User: The target is a CENP-V/GFA domain-containing protein from Pseudomonadota.

Target sequence: MAFEANREMPPVVPCHCTQCRKWSGHFWAATSVAMADFRLVRDEGLRWFRASDTASRGFCALCGSSLSWKPDGRDRMSFSPGAVDGPTGLATGHHIFMDEAGDYCRVSDGTPHYPGDDEA

Starting nanobody, numbered sequentially along the chain: EVQLQESGGGLVQAGGSLRLSCAASGRRSRFSVNGWFRQAPGKEREFVAEIYRRGDFKYYADSVKGRFTISRDNAKNTVYLQMNSLKPEDTAVYYCAAARNLFMPFKYWGQGTQVTVSS

Backbone model:
Amino acid sequence: MAFEANREMPPVVPCHCTQCRKWSGHFWAATSVAMADFRLVRDEGLRWFRASDTASRGFCALCGSSLSWKPDGRDRMSFSPGAVDGPTGLATGHHIFMDEAGDYCRVSDGTPHYPGDDEA
Amino acid sequence: EVQLQESGGGLVQAGGSLRLSCAASGRRSRFSVNGWFRQAPGKEREFVAEIYRRGDFKYYADSVKGRFTISRDNAKNTVYLQMNSLKPEDTAVYYCAAARNLFMPFKYWGQGTQVTVSS
Repeated sequence: MAFEANREMPPVVPCHCTQCRKWSGHFWAATSVAMADFRLVRDEGLRWFRASDTASRGFCALCGSSLSWKPDGRDRMSFSPGAVDGPTGLATGHHIFMDEAGDYCRVSDGTPHYPGDDEA
Repeated sequence: EVQLQESGGGLVQAGGSLRLSCAASGRRSRFSVNGWFRQAPGKEREFVAEIYRRGDFKYYADSVKGRFTISRDNAKNTVYLQMNSLKPEDTAVYYCAAARNLFMPFKYWGQGTQVTVSS
């Protein structure tokens, strides 16, 4: 499963919340594209799991990759930059829910780190 | 309680400009994502623009790209929509909206302000 990296994408945001840690093993980082621009190079395995009452997670049933997050009613699809082959041009912008990060996690990347939402 | 209040709507000639404002107030009213939507009579509400609080990303519907600019004054906790080169098709009630973070839906909405563009 791979995404094309040729559209406007915001800086990457790692989320350290408990659900994201359980899903990905550490934190789950995402950027986004407009829904109209969401394309997979190969999408035969894409499946959706209802992760909460407001959002769904996309994953690959063929390889197990955690791929995407779709909040209800938003015009953008959040997805893992790790699913993009080759150079992305992206950088981490900030981290959220750092209060829920695993005790094995230390981030020293110089970006803003927020205990919860970035304006909680 | 969180409140979003739009202002700046009105009647304008085609080709003209308006600037909408959305002031946020209340406890925990500083949102990570702010947006504008609009609803024309007899149509469903549609997305217009969104901005991240950090100022590191803005996104526009194709129908308004190049004519509308979303911006934010964080000190005033206010979001703006500068609307230039207005067309009769832009006539609608404009709503500001907010989401807690990049991964949440827009759950907070203003009451709306009318924009009417006459030919």

Model: All structures and binding effects here are inferred by computation rather than measured.

User: Could G55D with F106Y give the binder a tighter predicted hold?

Model: Yes, a tighter hold is predicted. In CDR2, G55 has no stable contact, whereas D55 rests against target P11 and hydrogen-bonds to target H94. In CDR3, Y106 lies against target R74 just as F106 does. The new contacts suggest that D55 helps, though neither mutation is tested alone. This variant becomes the reference.

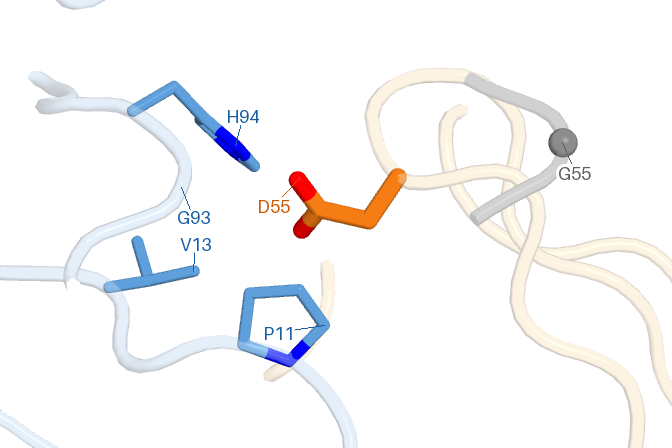
G55D near target P11 and H94, with the old side chain gray, the new one orange and target residues blue. In every panel, a dashed line is a polar contact in that particular model; the discussion ignores those that don't recur across predictions.

User: Would N101T with Y106F bind any differently from the reference?

Model: No, essentially no differently in the predictions. In CDR3, T101 still touches target D117 but loses the hydrogen bond N101 makes there, while F106 stays against target R74. Binder S32, R54 and L102 gain polar contacts with D117, which may compensate. The reference stays.

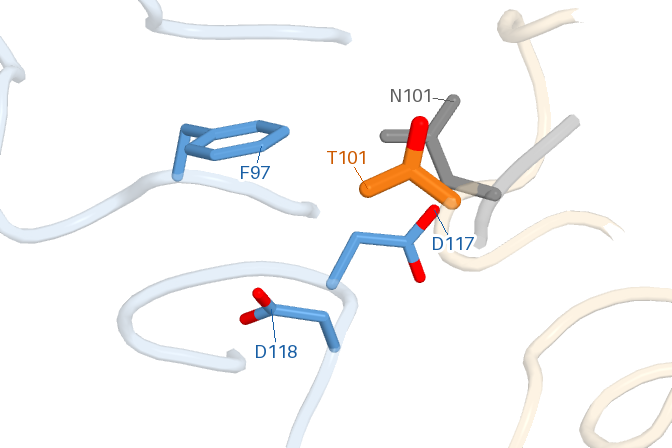
N101T near target F97, D117 and D118.

User: Quick check on E50T: gain, loss, or wash?

Model: A large predicted loss. E50 in CDR2 forms a salt bridge with target R74, and with threonine there is no reliable model of the complex. Being shorter and uncharged, threonine probably leaves that arginine without its partner. We keep E50.

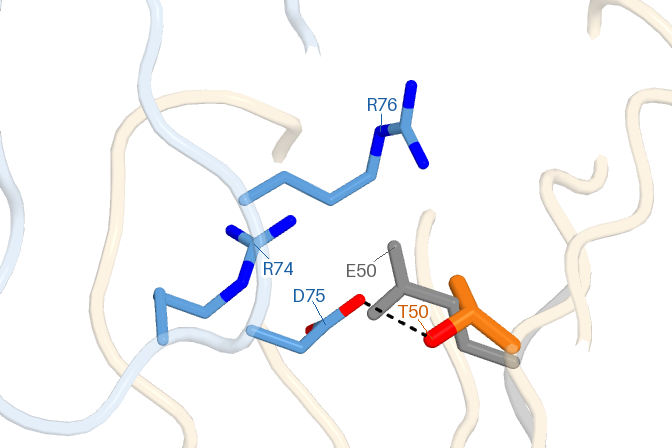
E50T near target R74, D75 and R76.

User: Are F57D and R100I together likely to harm binding?

Model: Yes, severe harm is predicted. F57 in CDR2 covers target E8, M9, P10 and R76, and R100 in CDR3 forms a salt bridge with target D118. The variant has no dependable bound arrangement. Losing either the ring or the positive charge could be responsible, and both mutations are dropped.

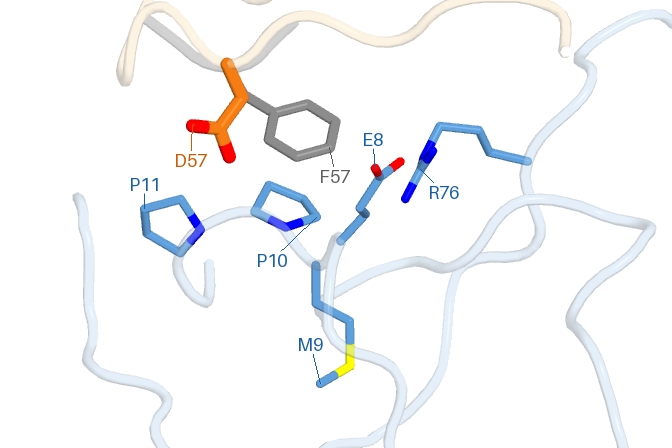
F57D near target E8, M9, P10 and R76.

User: Could Y52R with A99I tighten the hold?

Model: Yes, the modelled hold is tighter. In CDR2, R52 keeps the tyrosine's contact with target P10 and adds a hydrogen bond to the backbone of P11. In CDR3, A99 only grazes target R74, while the larger I99 settles against it. Either may help, even though binder D55 loses its bond to target H94. Both enter the reference.

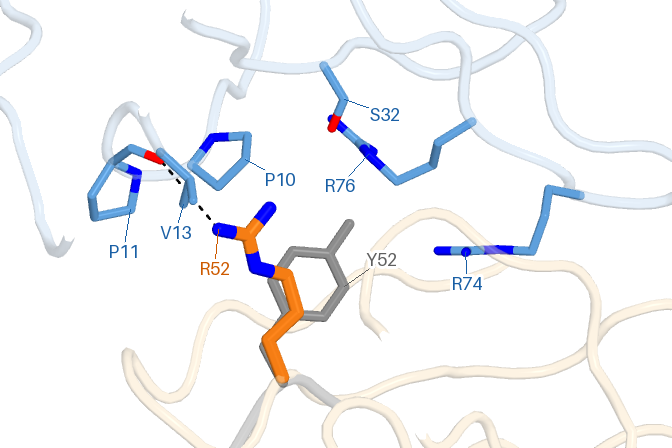
Y52R near target P10, P11 and R74.

User: Would R54G with Y106F change binding?

Model: Yes, it is predicted to be far weaker. R54 in CDR2 lies against target H94 and Y114 and forms a salt bridge with D117, whereas glycine hardly reaches H94. F106 still contacts target R74 and appeared in an earlier neutral variant, so the missing side chain at 54 is the likelier cause. Neither is kept.

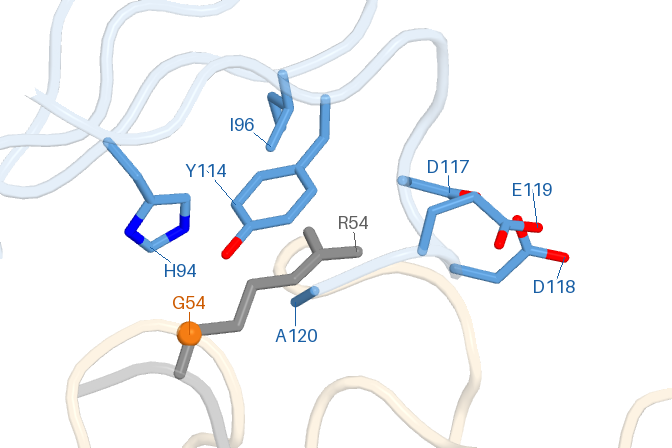
R54G near target H94, Y114 and D117.

User: What about N101P, F103V and Y106K: gain, loss, or wash?

Model: A heavy computed loss. In the reference CDR3, N101 touches target F97 and D117, and Y106 touches R74. F103 nests among target V13, A30, W69, S78 and I96. No credible complex emerges for the variant. Proline may distort the loop, valine may underfill the largely hydrophobic site, and lysine may repel R74, but these effects cannot be separated. The reference is unchanged.

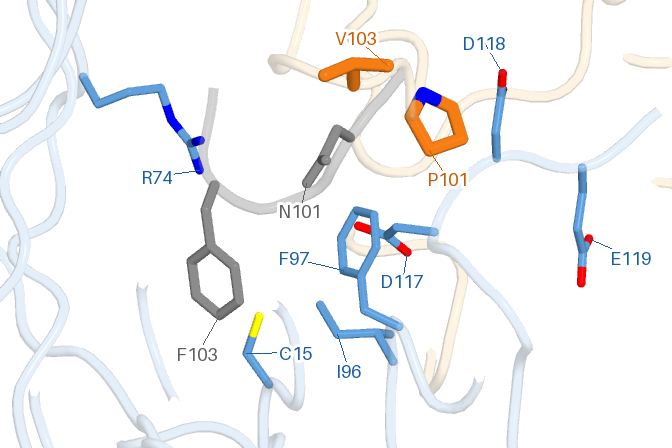
F103V and N101P near target C15, I96, F97 and D117.

User: Is R30K likely to be harmful?

Model: No, it is predicted to be neutral. Binder R30 in CDR1 only brushes target E119 and A120, and K30 only brushes E119. Keeping the charge at such a marginal contact plausibly changes little. R30 stays.

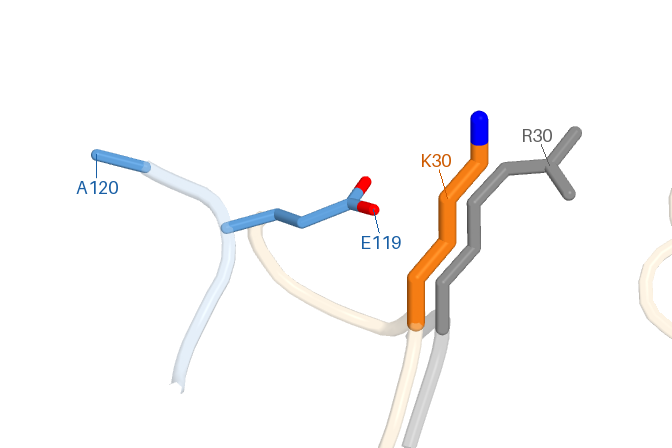
R30K near target E119 and A120.

User: Could Y59H make the binder hold on more tightly?

Model: Yes, a firmer hold is expected. In CDR2, H59 preserves the tyrosine's contacts with target A34, D75 and R76, and adds hydrogen bonds to the last two. Histidine's ring can both donate and accept such bonds, which seems to suit this charged pair. Although binder R52 loses its bond to target P11, this is the new reference.

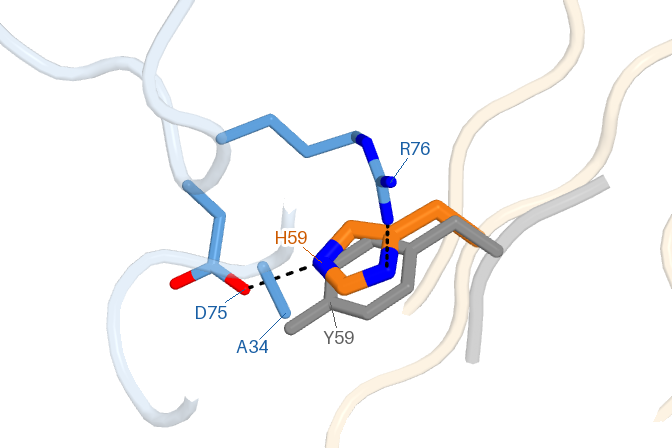
Y59H near target A34, D75 and R76.

User: Would F57Y with M104G bind differently from the reference?

Model: Yes, more weakly in the predictions. Y57 retains target M9, P10 and R76 but loses E8. In CDR3, G104 makes the same backbone hydrogen bond to target R74 as M104, while neighboring P105 loses target P71 and D72. The added hydroxyl may fit poorly, but the cause is not isolated. The variant is set aside.

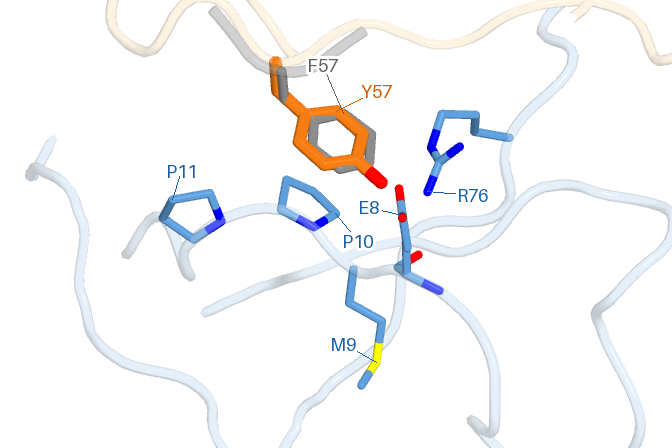
F57Y near target E8, M9, P10 and R76.

User: Is R54V with L102V a gain, a loss, or a wash?

Model: A predicted gain. V54 gives up the arginine's salt bridges with target D117 and E119, which binder R28 now makes, but remains against H94 and Y114. In CDR3, V102 keeps target V13 and the backbone bond to R74, while its other backbone bond shifts from D117 to D118. Taken with the glycine variant, this suggests that contact with the two rings matters more than charge at 54. Both mutations carry forward.

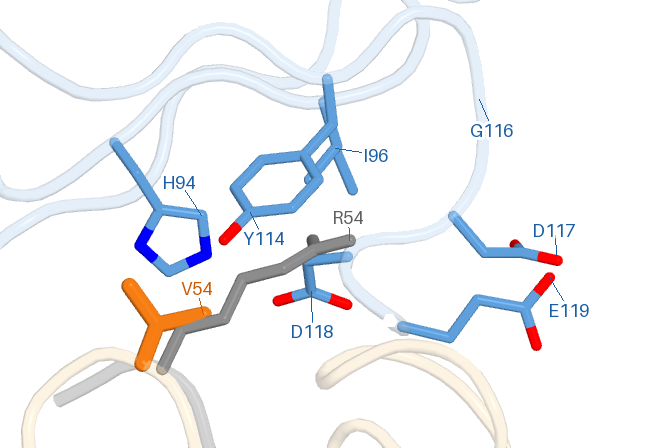
R54V near target H94, Y114, D117 and E119.

User: Are R53G, M104G and P105A likely to hurt binding?

Model: No, they are predicted to help. In CDR2, G53 loses the arginine's hydrogen bonds to target Y114 and the backbone of D118 and E119. G104 keeps its backbone bond to target R74, and A105 only skims T54 and P71, where proline rests. These losses do not explain a gain. Smaller residues may let the target's tail resettle, since its terminal A120 now hydrogen-bonds with binder F31 and R72 instead of R30. All three join the reference.

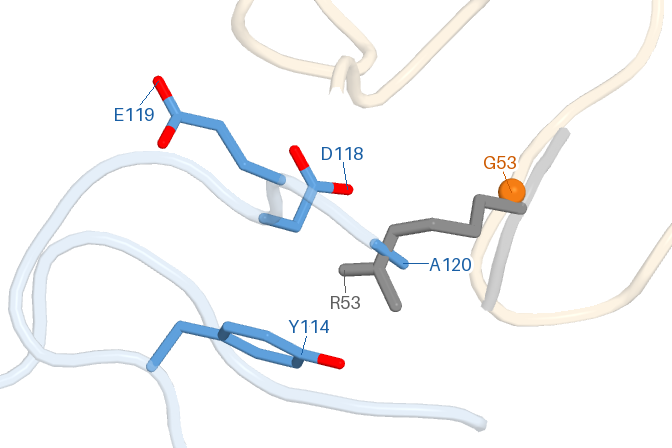
R53G near target Y114, D118, E119 and A120.

User: Could R28F, R30I and V54N give a tighter hold?

Model: No, the computed hold is looser. In CDR1, F28 has no lasting contact, forfeiting the salt bridges with target D117 and E119. I30 touches target A120 as R30 does. N54 stays against target H94 but replaces packing on Y114 with a hydrogen bond. Less positive charge near the acidic tail may contribute, and the bonds from binder F31 and R72 to A120 also disappear. None is kept.

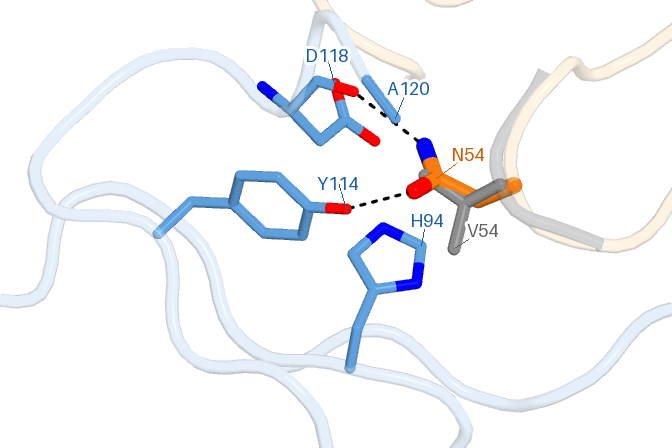
V54N near target H94, Y114 and A120.

User: Would F57I make any difference to binding?

Model: Yes, weaker binding is predicted. I57 touches target P10 and P11 but loses E8, M9 and R76. Hydrophobicity alone seems insufficient here, probably because a branched chain cannot span the patch as the flat ring does. F57 stays.

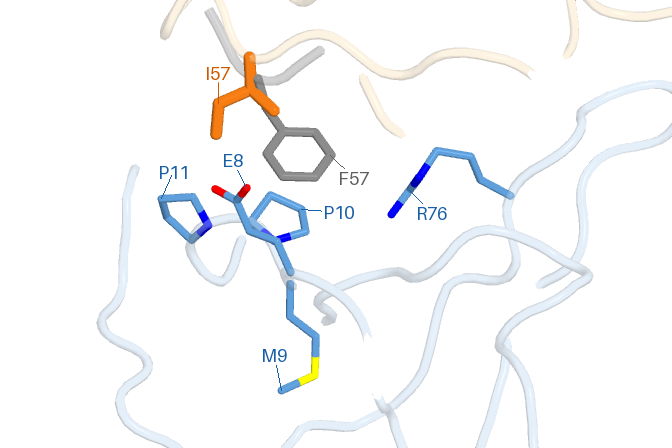
F57I near target E8, M9, P10 and R76.

User: And S32R with F57A: gain, loss, or wash?

Model: A large modelled loss. Binder S32 in CDR1 hydrogen-bonds to target D118, and F57 covers the patch around target P10. The variant yields no trustworthy complex. Arginine may be too bulky despite its complementary charge, or losing the ring may be enough. The reference stands.

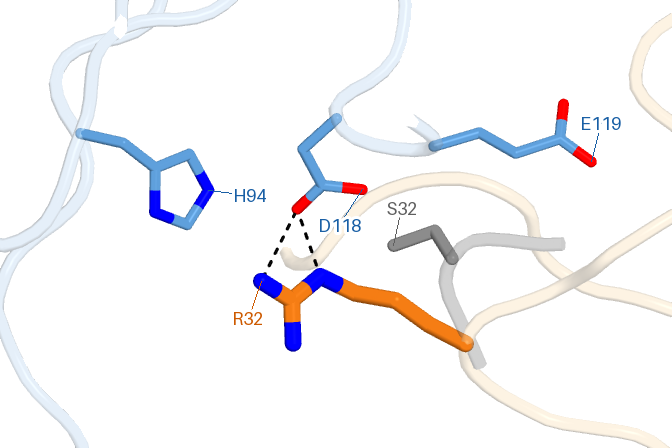
S32R near target H94, D118 and E119.

User: Is R100L with V102A likely to be harmful?

Model: Yes, harm is predicted. L100 loses the salt bridge with target E119 and scarcely meets the tail. A102 keeps target V13 and the backbone bond to D118, but loses its packing against D118 and its bond to R74. Either could weaken the interface, and both are dropped.

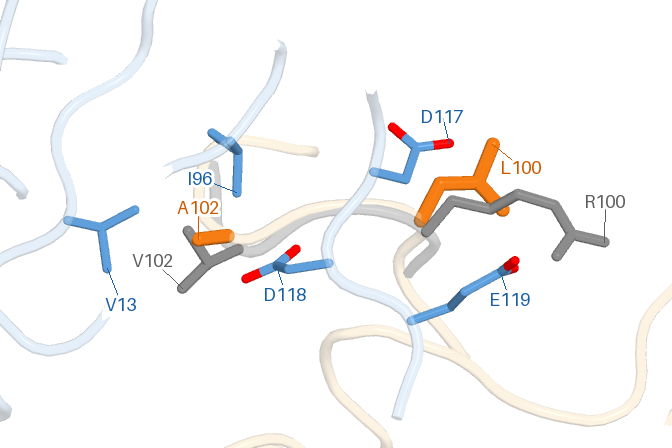
V102A and R100L near target V13, D118 and E119.

User: Could D55H with R100Y strengthen the hold?

Model: No, a looser hold is expected. H55 keeps target P11 and adds G93. Y100 still touches target D117 but trades the E119 salt bridge for a backbone hydrogen bond. Binder R52 also loses its bond to P11 and sits near the like charge of target R74. Lost charge pairing and repulsion may both contribute. The reference remains.

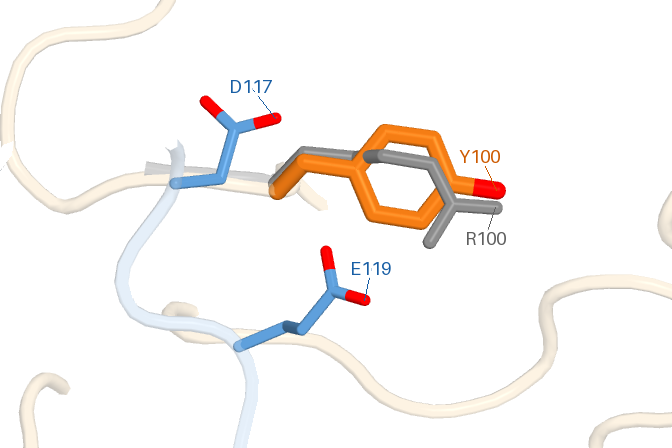
R100Y near target D117 and E119.

User: Which design comes out best overall?

Model: The one carrying Y52R, R53G, R54V, G55D, Y59H, A99I, L102V, M104G, P105A and F106Y. Its interface is confidently modelled, and it is predicted to bind far better than the starting nanobody.

Final sequence: EVQLQESGGGLVQAGGSLRLSCAASGRRSRFSVNGWFRQAPGKEREFVAEIRGVDDFKHYADSVKGRFTISRDNAKNTVYLQMNSLKPEDTAVYYCAAIRNVFGAYKYWGQGTQVTVSS

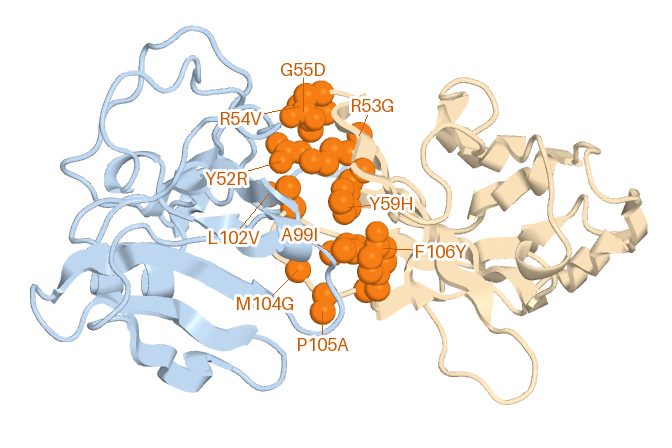
The final complex, with the target pale blue, the binder pale orange and side chains that differ from the start as orange spheres.

User: What does this target want from a binder?

Model: The predictions favor surrounding target R74 with an acidic partner at binder position 50, packing from I99 and Y106, and backbone bonds from 102 and 104. They favor phenylalanine at 57 over target P10, and histidine at 59 against target D75 and R76.

Evidence from combined mutations is less certain. It favors F103 in the hydrophobic site by target W69, a side chain such as valine at 54 against target H94 and Y114, R52 and D55 beside target P11, and arginines at 28 and 100 facing the acidic tail. Small residues suit 53, 104 and 105 when introduced together.

The predictions argue against removing the charge at 50, replacing the ring at 57, emptying position 54, or giving up the arginines that pair with the tail.